# An antibody Fv against a Bacillales tRNA methyltransferase

A helical lysine, met by both acidic and hydrophobic antibody side chains, marks this site on a tRNA methyltransferase from Bacillales. Around it lie further charged residues and a group of aromatic rings. The structures and binding effects described here are model predictions, and experiments might show otherwise.

Target sequence: MKIFENIINHKINTITTDELLKYAKQFHIKITRQQAHDIANYLHGSNINIFDHSGRKTVIKEIAKIAGPETAKELNKLFVQFTK

Starting Fv: VH: EVQLQESGPSLVKPSQTLSLTCSVTGDSDDKDYWSWIRKFPGNKLEYMGYINDEGSTYYHPSLKSRISITRDTSKNQHYLQLSSVTTEDTATYYCANIALDYWGEGTLVTVSA VL: DIVLTQSPATLSVTPGDSVSLSCRASQSVVRILHWYQQKSHESPRLLIKYASILESGIPSRFSGSGSGTDFTLSINSVETEDFGMYFCQQDLNLPETFGGGTKLEIK

Co-folded model of the target and the binder:
Amino acid sequence: MKIFENIINHKINTITTDELLKYAKQFHIKITRQQAHDIANYLHGSNINIFDHSGRKTVIKEIAKIAGPETAKELNKLFVQFTK
Amino acid sequence: EVQLQESGPSLVKPSQTLSLTCSVTGDSDDKDYWSWIRKFPGNKLEYMGYINDEGSTYYHPSLKSRISITRDTSKNQHYLQLSSVTTEDTATYYCANIALDYWGEGTLVTVSA
Amino acid sequence: DIVLTQSPATLSVTPGDSVSLSCRASQSVVRILHWYQQKSHESPRLLIKYASILESGIPSRFSGSGSGTDFTLSINSVETEDFGMYFCQQDLNLPETFGGGTKLEIK
């Protein structure tokens, strides 16, 4: 499913602050606008492959630095939902 | 819980500007992001655009030349303006939160000579 | 724009029947596909988010499946309160788009 993975990875790597806040609200994940901005900036241009186990772990660690470990755990659930 | 209510004229003449207000009451994490959606006769739904908490907007490309979404945070209101209307703009207009899980009751606007 | 095509346009059933409604996307939306119900004189109501996640307060007779371009909303044992319009909506790319709807009506 390379085409499927490419679409998700592209969305993650280009996600805007507004989009991230929208998706977080839909999954009942509380993040502030500043946190969403910082996460989106980290993701932008990073070429992260969230379907790669190592790549996803790196992303989650960085999100935990920005928004705390509980928020990172919830966002990981969101990423996993897209991979099923 | 959040409540949304659309208001404005139910009849607008062709070439005029359609102007609607969405009034937001209640408690919601979504207060700062609001969307407009319309439903045409024949049950077609069209996402029109949104305004975010900083006042930045997104507009559907087909409406970009005619649409304006603005807000007044002190009144908990946001507004839709659609200029140069034709009979093809006859629709029920809804405001909703960005996640589209809270919708207003909708208001029918008829564009007729 | 991503076009969503719903079929059938109208589905006439008797309460107690089980039904499936189809939504097909012009390009993959992965699983970022939501389902709404709209009854006469009411606003749309979110039923299913992300293809298969049941919204809080929605009866378990509703379920969703699919990914990519082909999605299904299923109602197990239709009740009289279920008649109305059903719309799918994609949320992967702006502009967000809706399907043309399926009318579920009493036979």

Numbering is sequential along each chain. Binder residues are labelled VH or VL, and unlabelled residues belong to the target. Each candidate is made from, and compared with, the parent, the best design so far.

## 1. VH D30V

VH Asp30, in CDR-H1, packs against Lys25 and forms a salt bridge with it. The D30V variant is predicted to bind the target about as well as the parent, which stays in place. Valine makes no lasting contact, while VH Ala99 now touches Gln26. The salt bridge apparently contributes little net benefit.

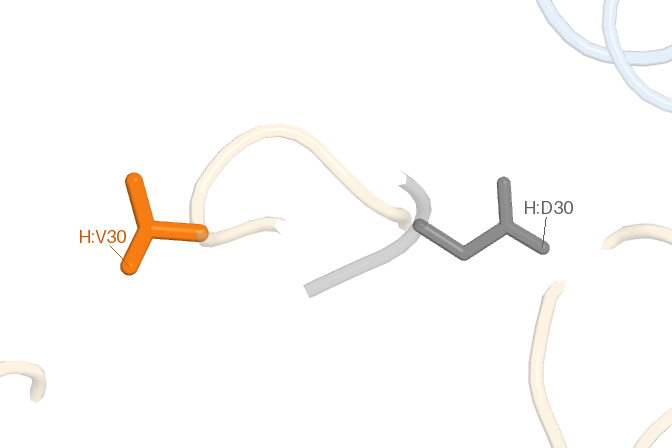
VH D30V, with the old binder laid onto the new pose, the old side chain gray and the new one orange; target residues, blue in other close-ups, are too distant to draw. Dashes in these pictures mark polar contacts in a single prediction; only those that persist from model to model count as bonds in the text.

## 2. VH N52Q

VH Asn52, in CDR-H2, packs on Asp18 and hydrogen-bonds to it. In simulations of the complex, the N52Q variant is predicted to bind far less favorably than the parent and is set aside. No reliable pose emerges, so its contacts are unknown. Glutamine keeps the amide but adds a methylene, which may be too much length for this spot.

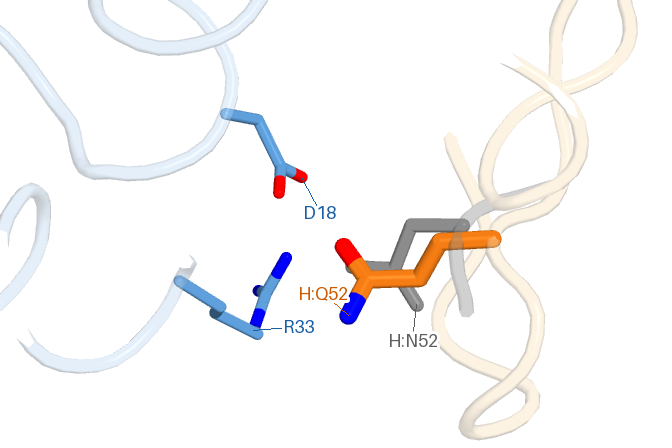
VH N52Q laid onto the parent's pose, beside Asp18 and Arg33.

## 3. VL V30A

VL Val30, in CDR-L1, rests on Phe4, Ile7 and Ile8. After V30A, the binder is expected to bind much more tightly, and this candidate becomes the parent. Alanine packs on Phe4 and Phe82, VL Ser28 reaches Phe4, and VL Arg31 gains hydrogen bonds to Gln81, including a backbone-to-backbone link. The smaller side chain probably lets the whole loop settle more closely.

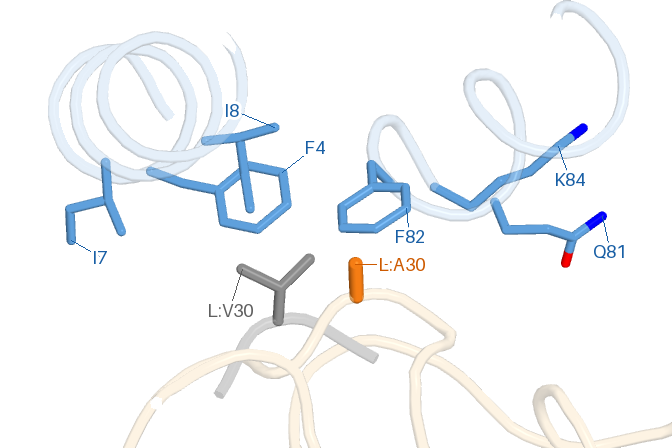
VL V30A with Phe4, Ile7, Ile8, Gln81 and Phe82.

## 4. VL Y50R

VL Tyr50, in CDR-L2, hydrogen-bonds to Gln26 and packs against Gln26, Phe27, Leu78 and Gln81. The Y50R variant is predicted to bind far worse and is dropped. Arginine retains only Phe27, and neighboring CDR-L1 loses some of its hold on Gln81. A flexible, charged chain seems a poor substitute for a flat ring on this partly hydrophobic surface.

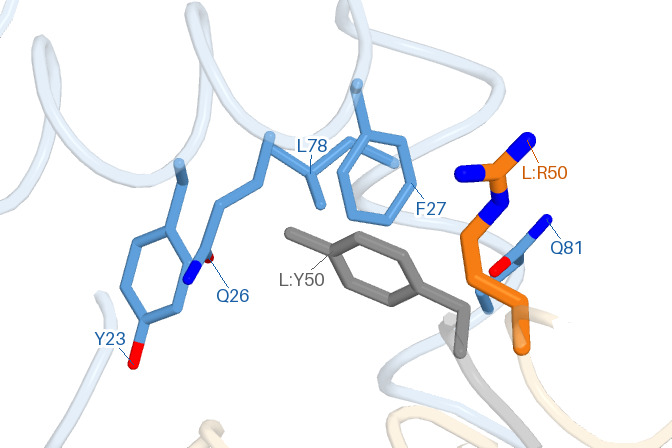
VL Y50R among Tyr23, Gln26, Phe27, Leu78 and Gln81.

## 5. VL S28M

VL Ser28, in CDR-L1, touches Phe4. In the modelled complex, the S28M variant is predicted to bind more favorably than the parent and replaces it. Methionine has the same partner, but its longer, nonpolar side chain probably covers the aromatic ring better.

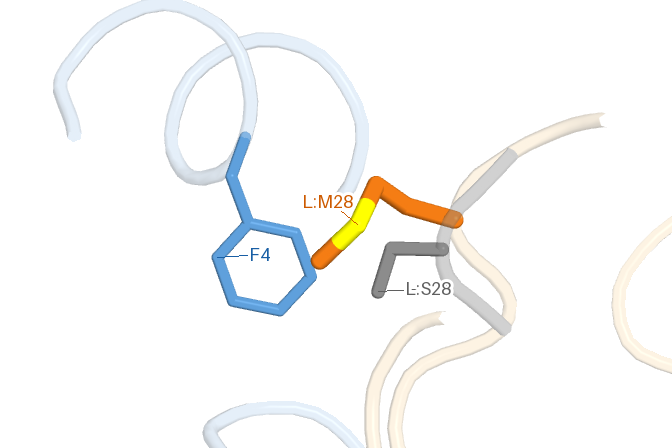
VL S28M beside Phe4.

## 6. VH Y33F and VL Y50F

VH Tyr33, in CDR-H1, hydrogen-bonds to Asp18 and Arg33 and packs on Asp18 and Leu21. VL Tyr50 hydrogen-bonds to Gln26 from its seat against Phe27, Leu78 and Gln81. With both changed to phenylalanine, the binder is expected to bind more tightly, and the pair is carried forward.

Both rings keep their packing and give up their hydrogen bonds. VH Phe33 and VH Ile98 also reach Lys25, and VH Ala99 meets Gln26. The hydroxyls may not have repaid the cost of shedding water, though neither edit can be credited separately.

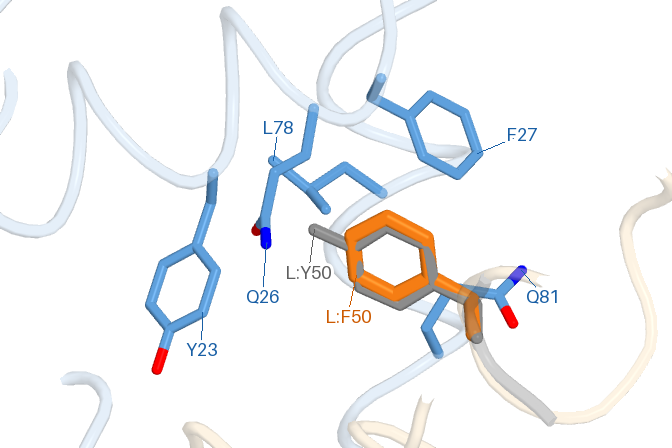
VL Y50F among Tyr23, Gln26, Phe27, Leu78 and Gln81.

## 7. VL I32P

VL Ile32, in CDR-L1, packs on Tyr23, Gln81 and Phe82. The I32P variant is predicted to bind about as well, so the parent stands. Proline keeps the aromatic partners, and VL Phe50 now reaches them too, but VL Arg31 loses its backbone bond to Gln81. Gains and losses appear to cancel.

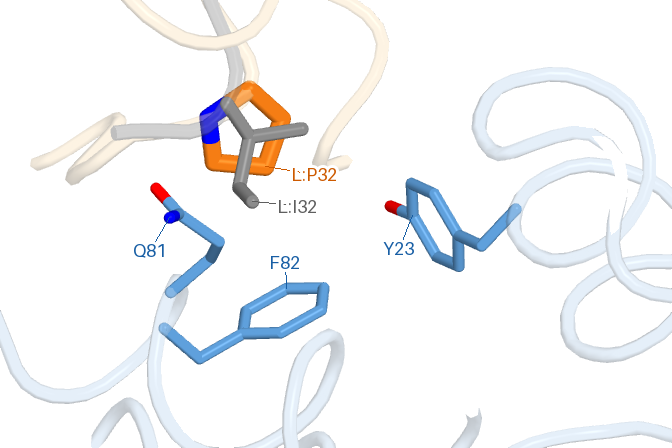
VL I32P with Tyr23, Gln81 and Phe82.

## 8. VL R31Y

VL Arg31, in CDR-L1, packs on Gln81 and Lys84 and hydrogen-bonds to Gln81, partly through the backbone. In simulations, the R31Y variant is predicted to bind less favorably and is not kept. Tyrosine lies against Phe4, Phe82 and Lys84, bonding to the backbone of the last. However, VL positions 31, 32 and 50 all lose Gln81, suggesting that accommodating the ring costs more than its new contacts return.

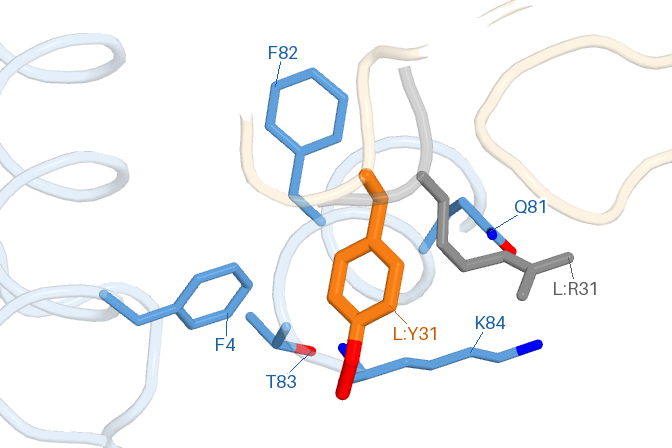
VL R31Y with Phe4, Gln81, Phe82 and Lys84.

## 9. VL I53Q

VL Ile53, in CDR-L2, leans on Phe27. After I53Q, the binder is expected to bind as before, and the parent is retained. Glutamine still packs on Phe27, so a hydrophobic side chain seems optional here. Elsewhere, Lys25 trades packing against VH Phe33 and VH Ile98 for a salt bridge with VH Asp32.

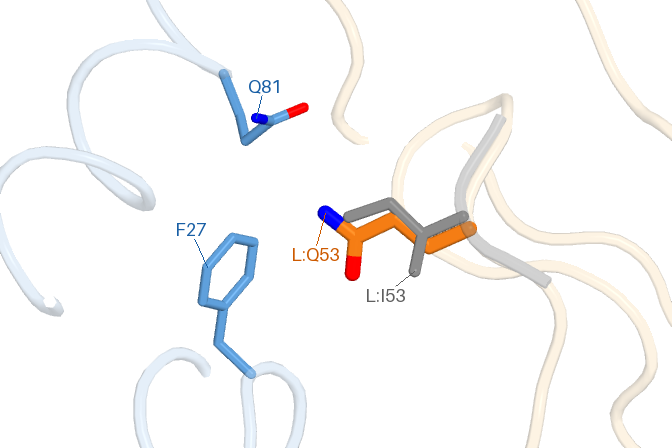
VL I53Q with Phe27 and Gln81.

## 10. VL D91Y and VL N93E

In CDR-L3, VL Asp91 forms a salt bridge with Lys22, a hydrogen bond to Gln26 and backbone hydrogen bonds to Lys22 and Tyr23. VL Asn93 only grazes Lys11. The D91Y/N93E variant is predicted to bind worse and is discarded. Tyrosine packs on Lys22, Tyr23 and Gln26, but of the polar links only the backbone bond to Tyr23 survives. Glutamate finds no steady partner. Losing the aspartate's network is a plausible cause, although the edits are not tested apart.

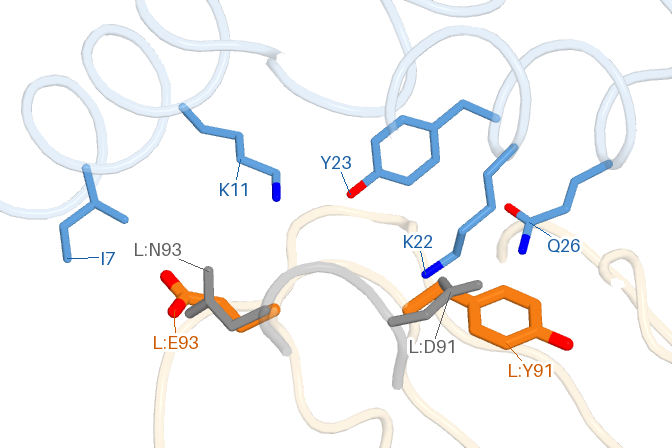
VL D91Y and N93E with Lys11, Lys22, Tyr23 and Gln26.

## 11. VL R31G

This edit strips VL Arg31 of the side chain that contacts Gln81 and Lys84. The R31G variant is computed to bind about as favorably as the parent, which remains. Glycine preserves the backbone bond to Gln81, and VL Ser67 picks up Lys84. Taken with R31Y, this suggests that the loop's placement against Gln81 matters more than the arginine side chain.

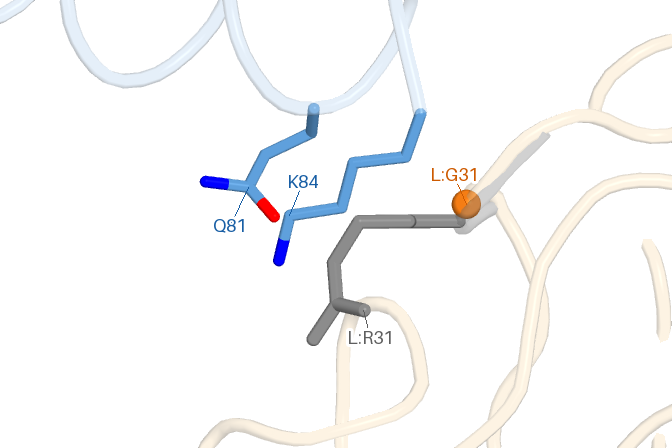
VL R31G with Gln81 and Lys84.

## 12. VL E96W

VL Glu96, in CDR-L3, makes only glancing contact with Lys22 in the parent. After E96W, predicted binding is essentially unchanged, and the edit is not adopted. Tryptophan packs against Lys22, but VL Asp91 loses its backbone bond to that lysine, perhaps offsetting the gain.

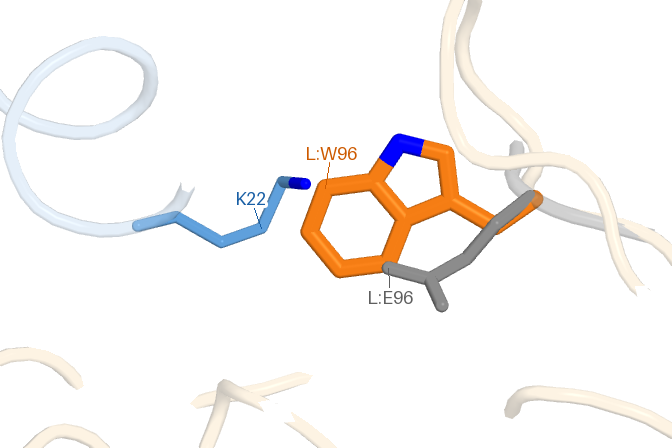
VL E96W beside Lys22.

## 13. VL E96Y

The same VL glutamate, on the fringe of Lys22, now becomes tyrosine. The E96Y variant is predicted to bind about as well, leaving the parent in place. The smaller ring repeats the tryptophan's exchange, gaining packing on Lys22 while VL Asp91 loses its backbone bond. Neither aromatic seems to offer a net advantage.

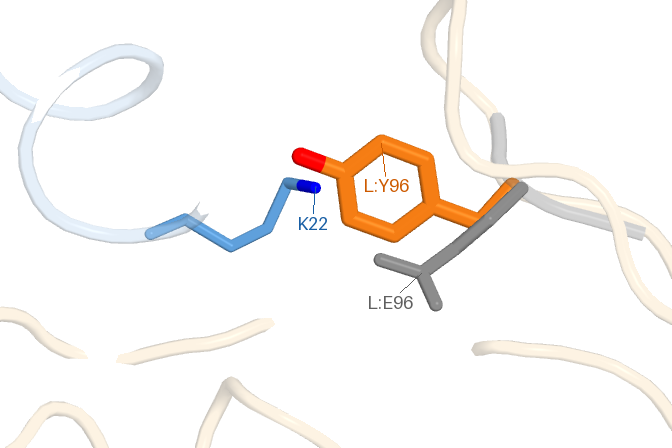
VL E96Y beside Lys22.

## 14. VL I53T and VL L94M

VL Ile53 packs on Phe27, while VL Leu94, in CDR-L3, brushes Glu19. In simulations, the I53T/L94M variant is predicted to bind about as favorably as the parent and does not displace it. Threonine loses steady contact with the target, methionine only skims Glu19 and Lys22, and VH Phe33 slips off Lys25. Both edited positions appear peripheral.

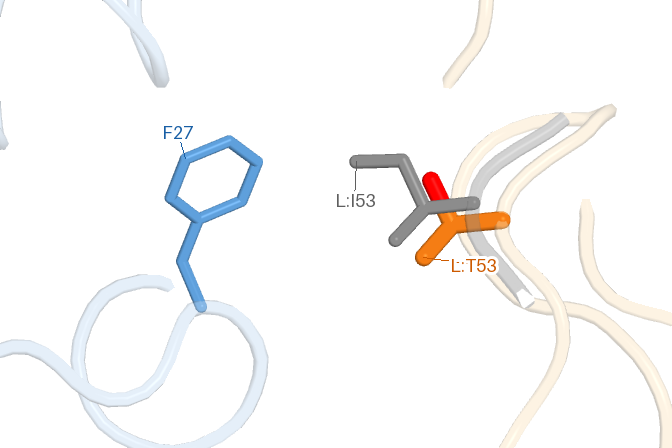
VL I53T beside Phe27.

## 15. VH F33L and VL L92D

VH Phe33 packs on Asp18, Leu21 and Lys25. VL Leu92, in CDR-L3, packs on Lys11 and Phe82, with backbone hydrogen bonds to Lys11 and Tyr23. After F33L and L92D, the binder is expected to bind much more loosely, and the parent is kept.

VH Leu33 reaches only Asp18. VL Asp92 gains a salt bridge with Lys11 but loses Phe82 and Tyr23, and VL Arg31 loses its backbone bond to Gln81. The new charge pair probably cannot make up for thinner packing in both chains, though each edit's share is unknown.

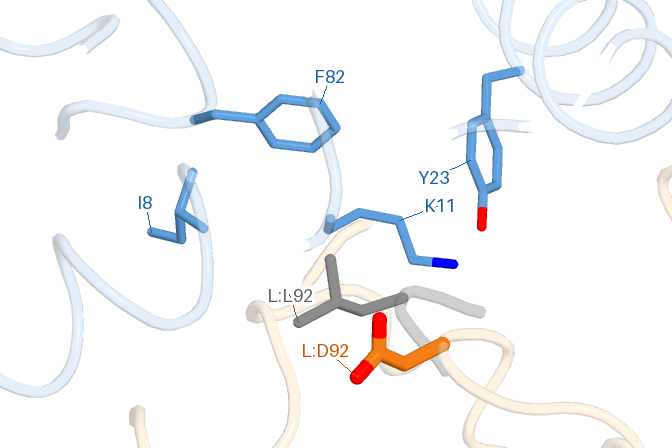
VL L92D with Ile8, Lys11, Tyr23 and Phe82.

## 16. VL K49N

VL Lys49, a framework residue, hydrogen-bonds to His28 and the backbone of Gln26. The K49N variant is predicted to bind about as well, so the parent holds. Asparagine keeps the Gln26 bond and VL Glu55 takes over His28, which may explain the tolerance despite small contact losses in CDR-L3.

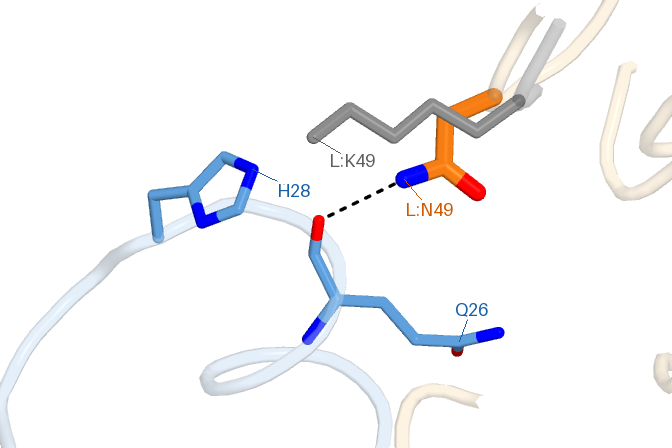
VL K49N with Gln26 and His28.

## The final design

Candidate 6 is the best overall. It carries VH Y33F and VL S28M, V30A and Y50F, has a confidently modelled interface, and is predicted to bind far better than the starting Fv.

Final Fv: VH: EVQLQESGPSLVKPSQTLSLTCSVTGDSDDKDFWSWIRKFPGNKLEYMGYINDEGSTYYHPSLKSRISITRDTSKNQHYLQLSSVTTEDTATYYCANIALDYWGEGTLVTVSA VL: DIVLTQSPATLSVTPGDSVSLSCRASQMVARILHWYQQKSHESPRLLIKFASILESGIPSRFSGSGSGTDFTLSINSVETEDFGMYFCQQDLNLPETFGGGTKLEIK

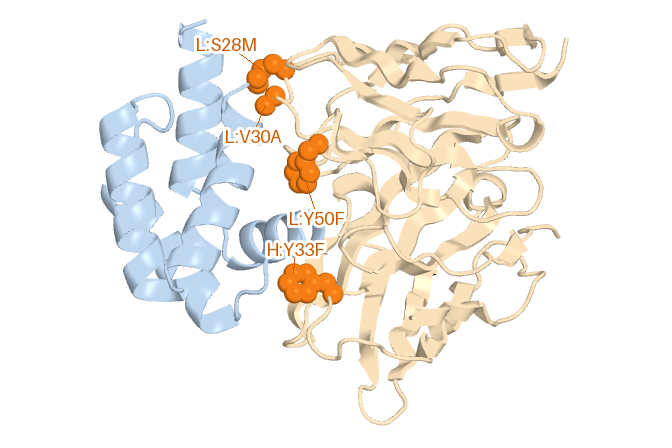
The final complex, with the target pale blue, the binder pale orange and the side chains that differ from the start as orange spheres.

## What this target wants

The predictions favor close, nonpolar packing on the target's aromatic surface: a small residue at VL 30 against Phe4 and Phe82, methionine at VL 28 over Phe4, and a CDR-L1 backbone seated beside Gln81. They favor aromatic rings at VL 50, against Phe27 and Leu78, and at VH 33, against Leu21 and Lys25, with the phenylalanine pair preferred to the tyrosines.

Among polar contacts, they favor keeping the short amide of VH Asn52 at Asp18. Evidence from paired edits also supports VL Asp91 at Lys22 and Gln26, and hydrophobic VL Leu92 at Phe82. VH Asp53 and VH Glu54 pair with Arg33 but remain untested.

VH 30 and VL 32, 49, 53, 94 and 96 accept the substitutions tried without predicted gain. The models argue against lengthening VH 52, placing arginine at VL 50 or tyrosine at VL 31, and giving up established packing for a new salt bridge.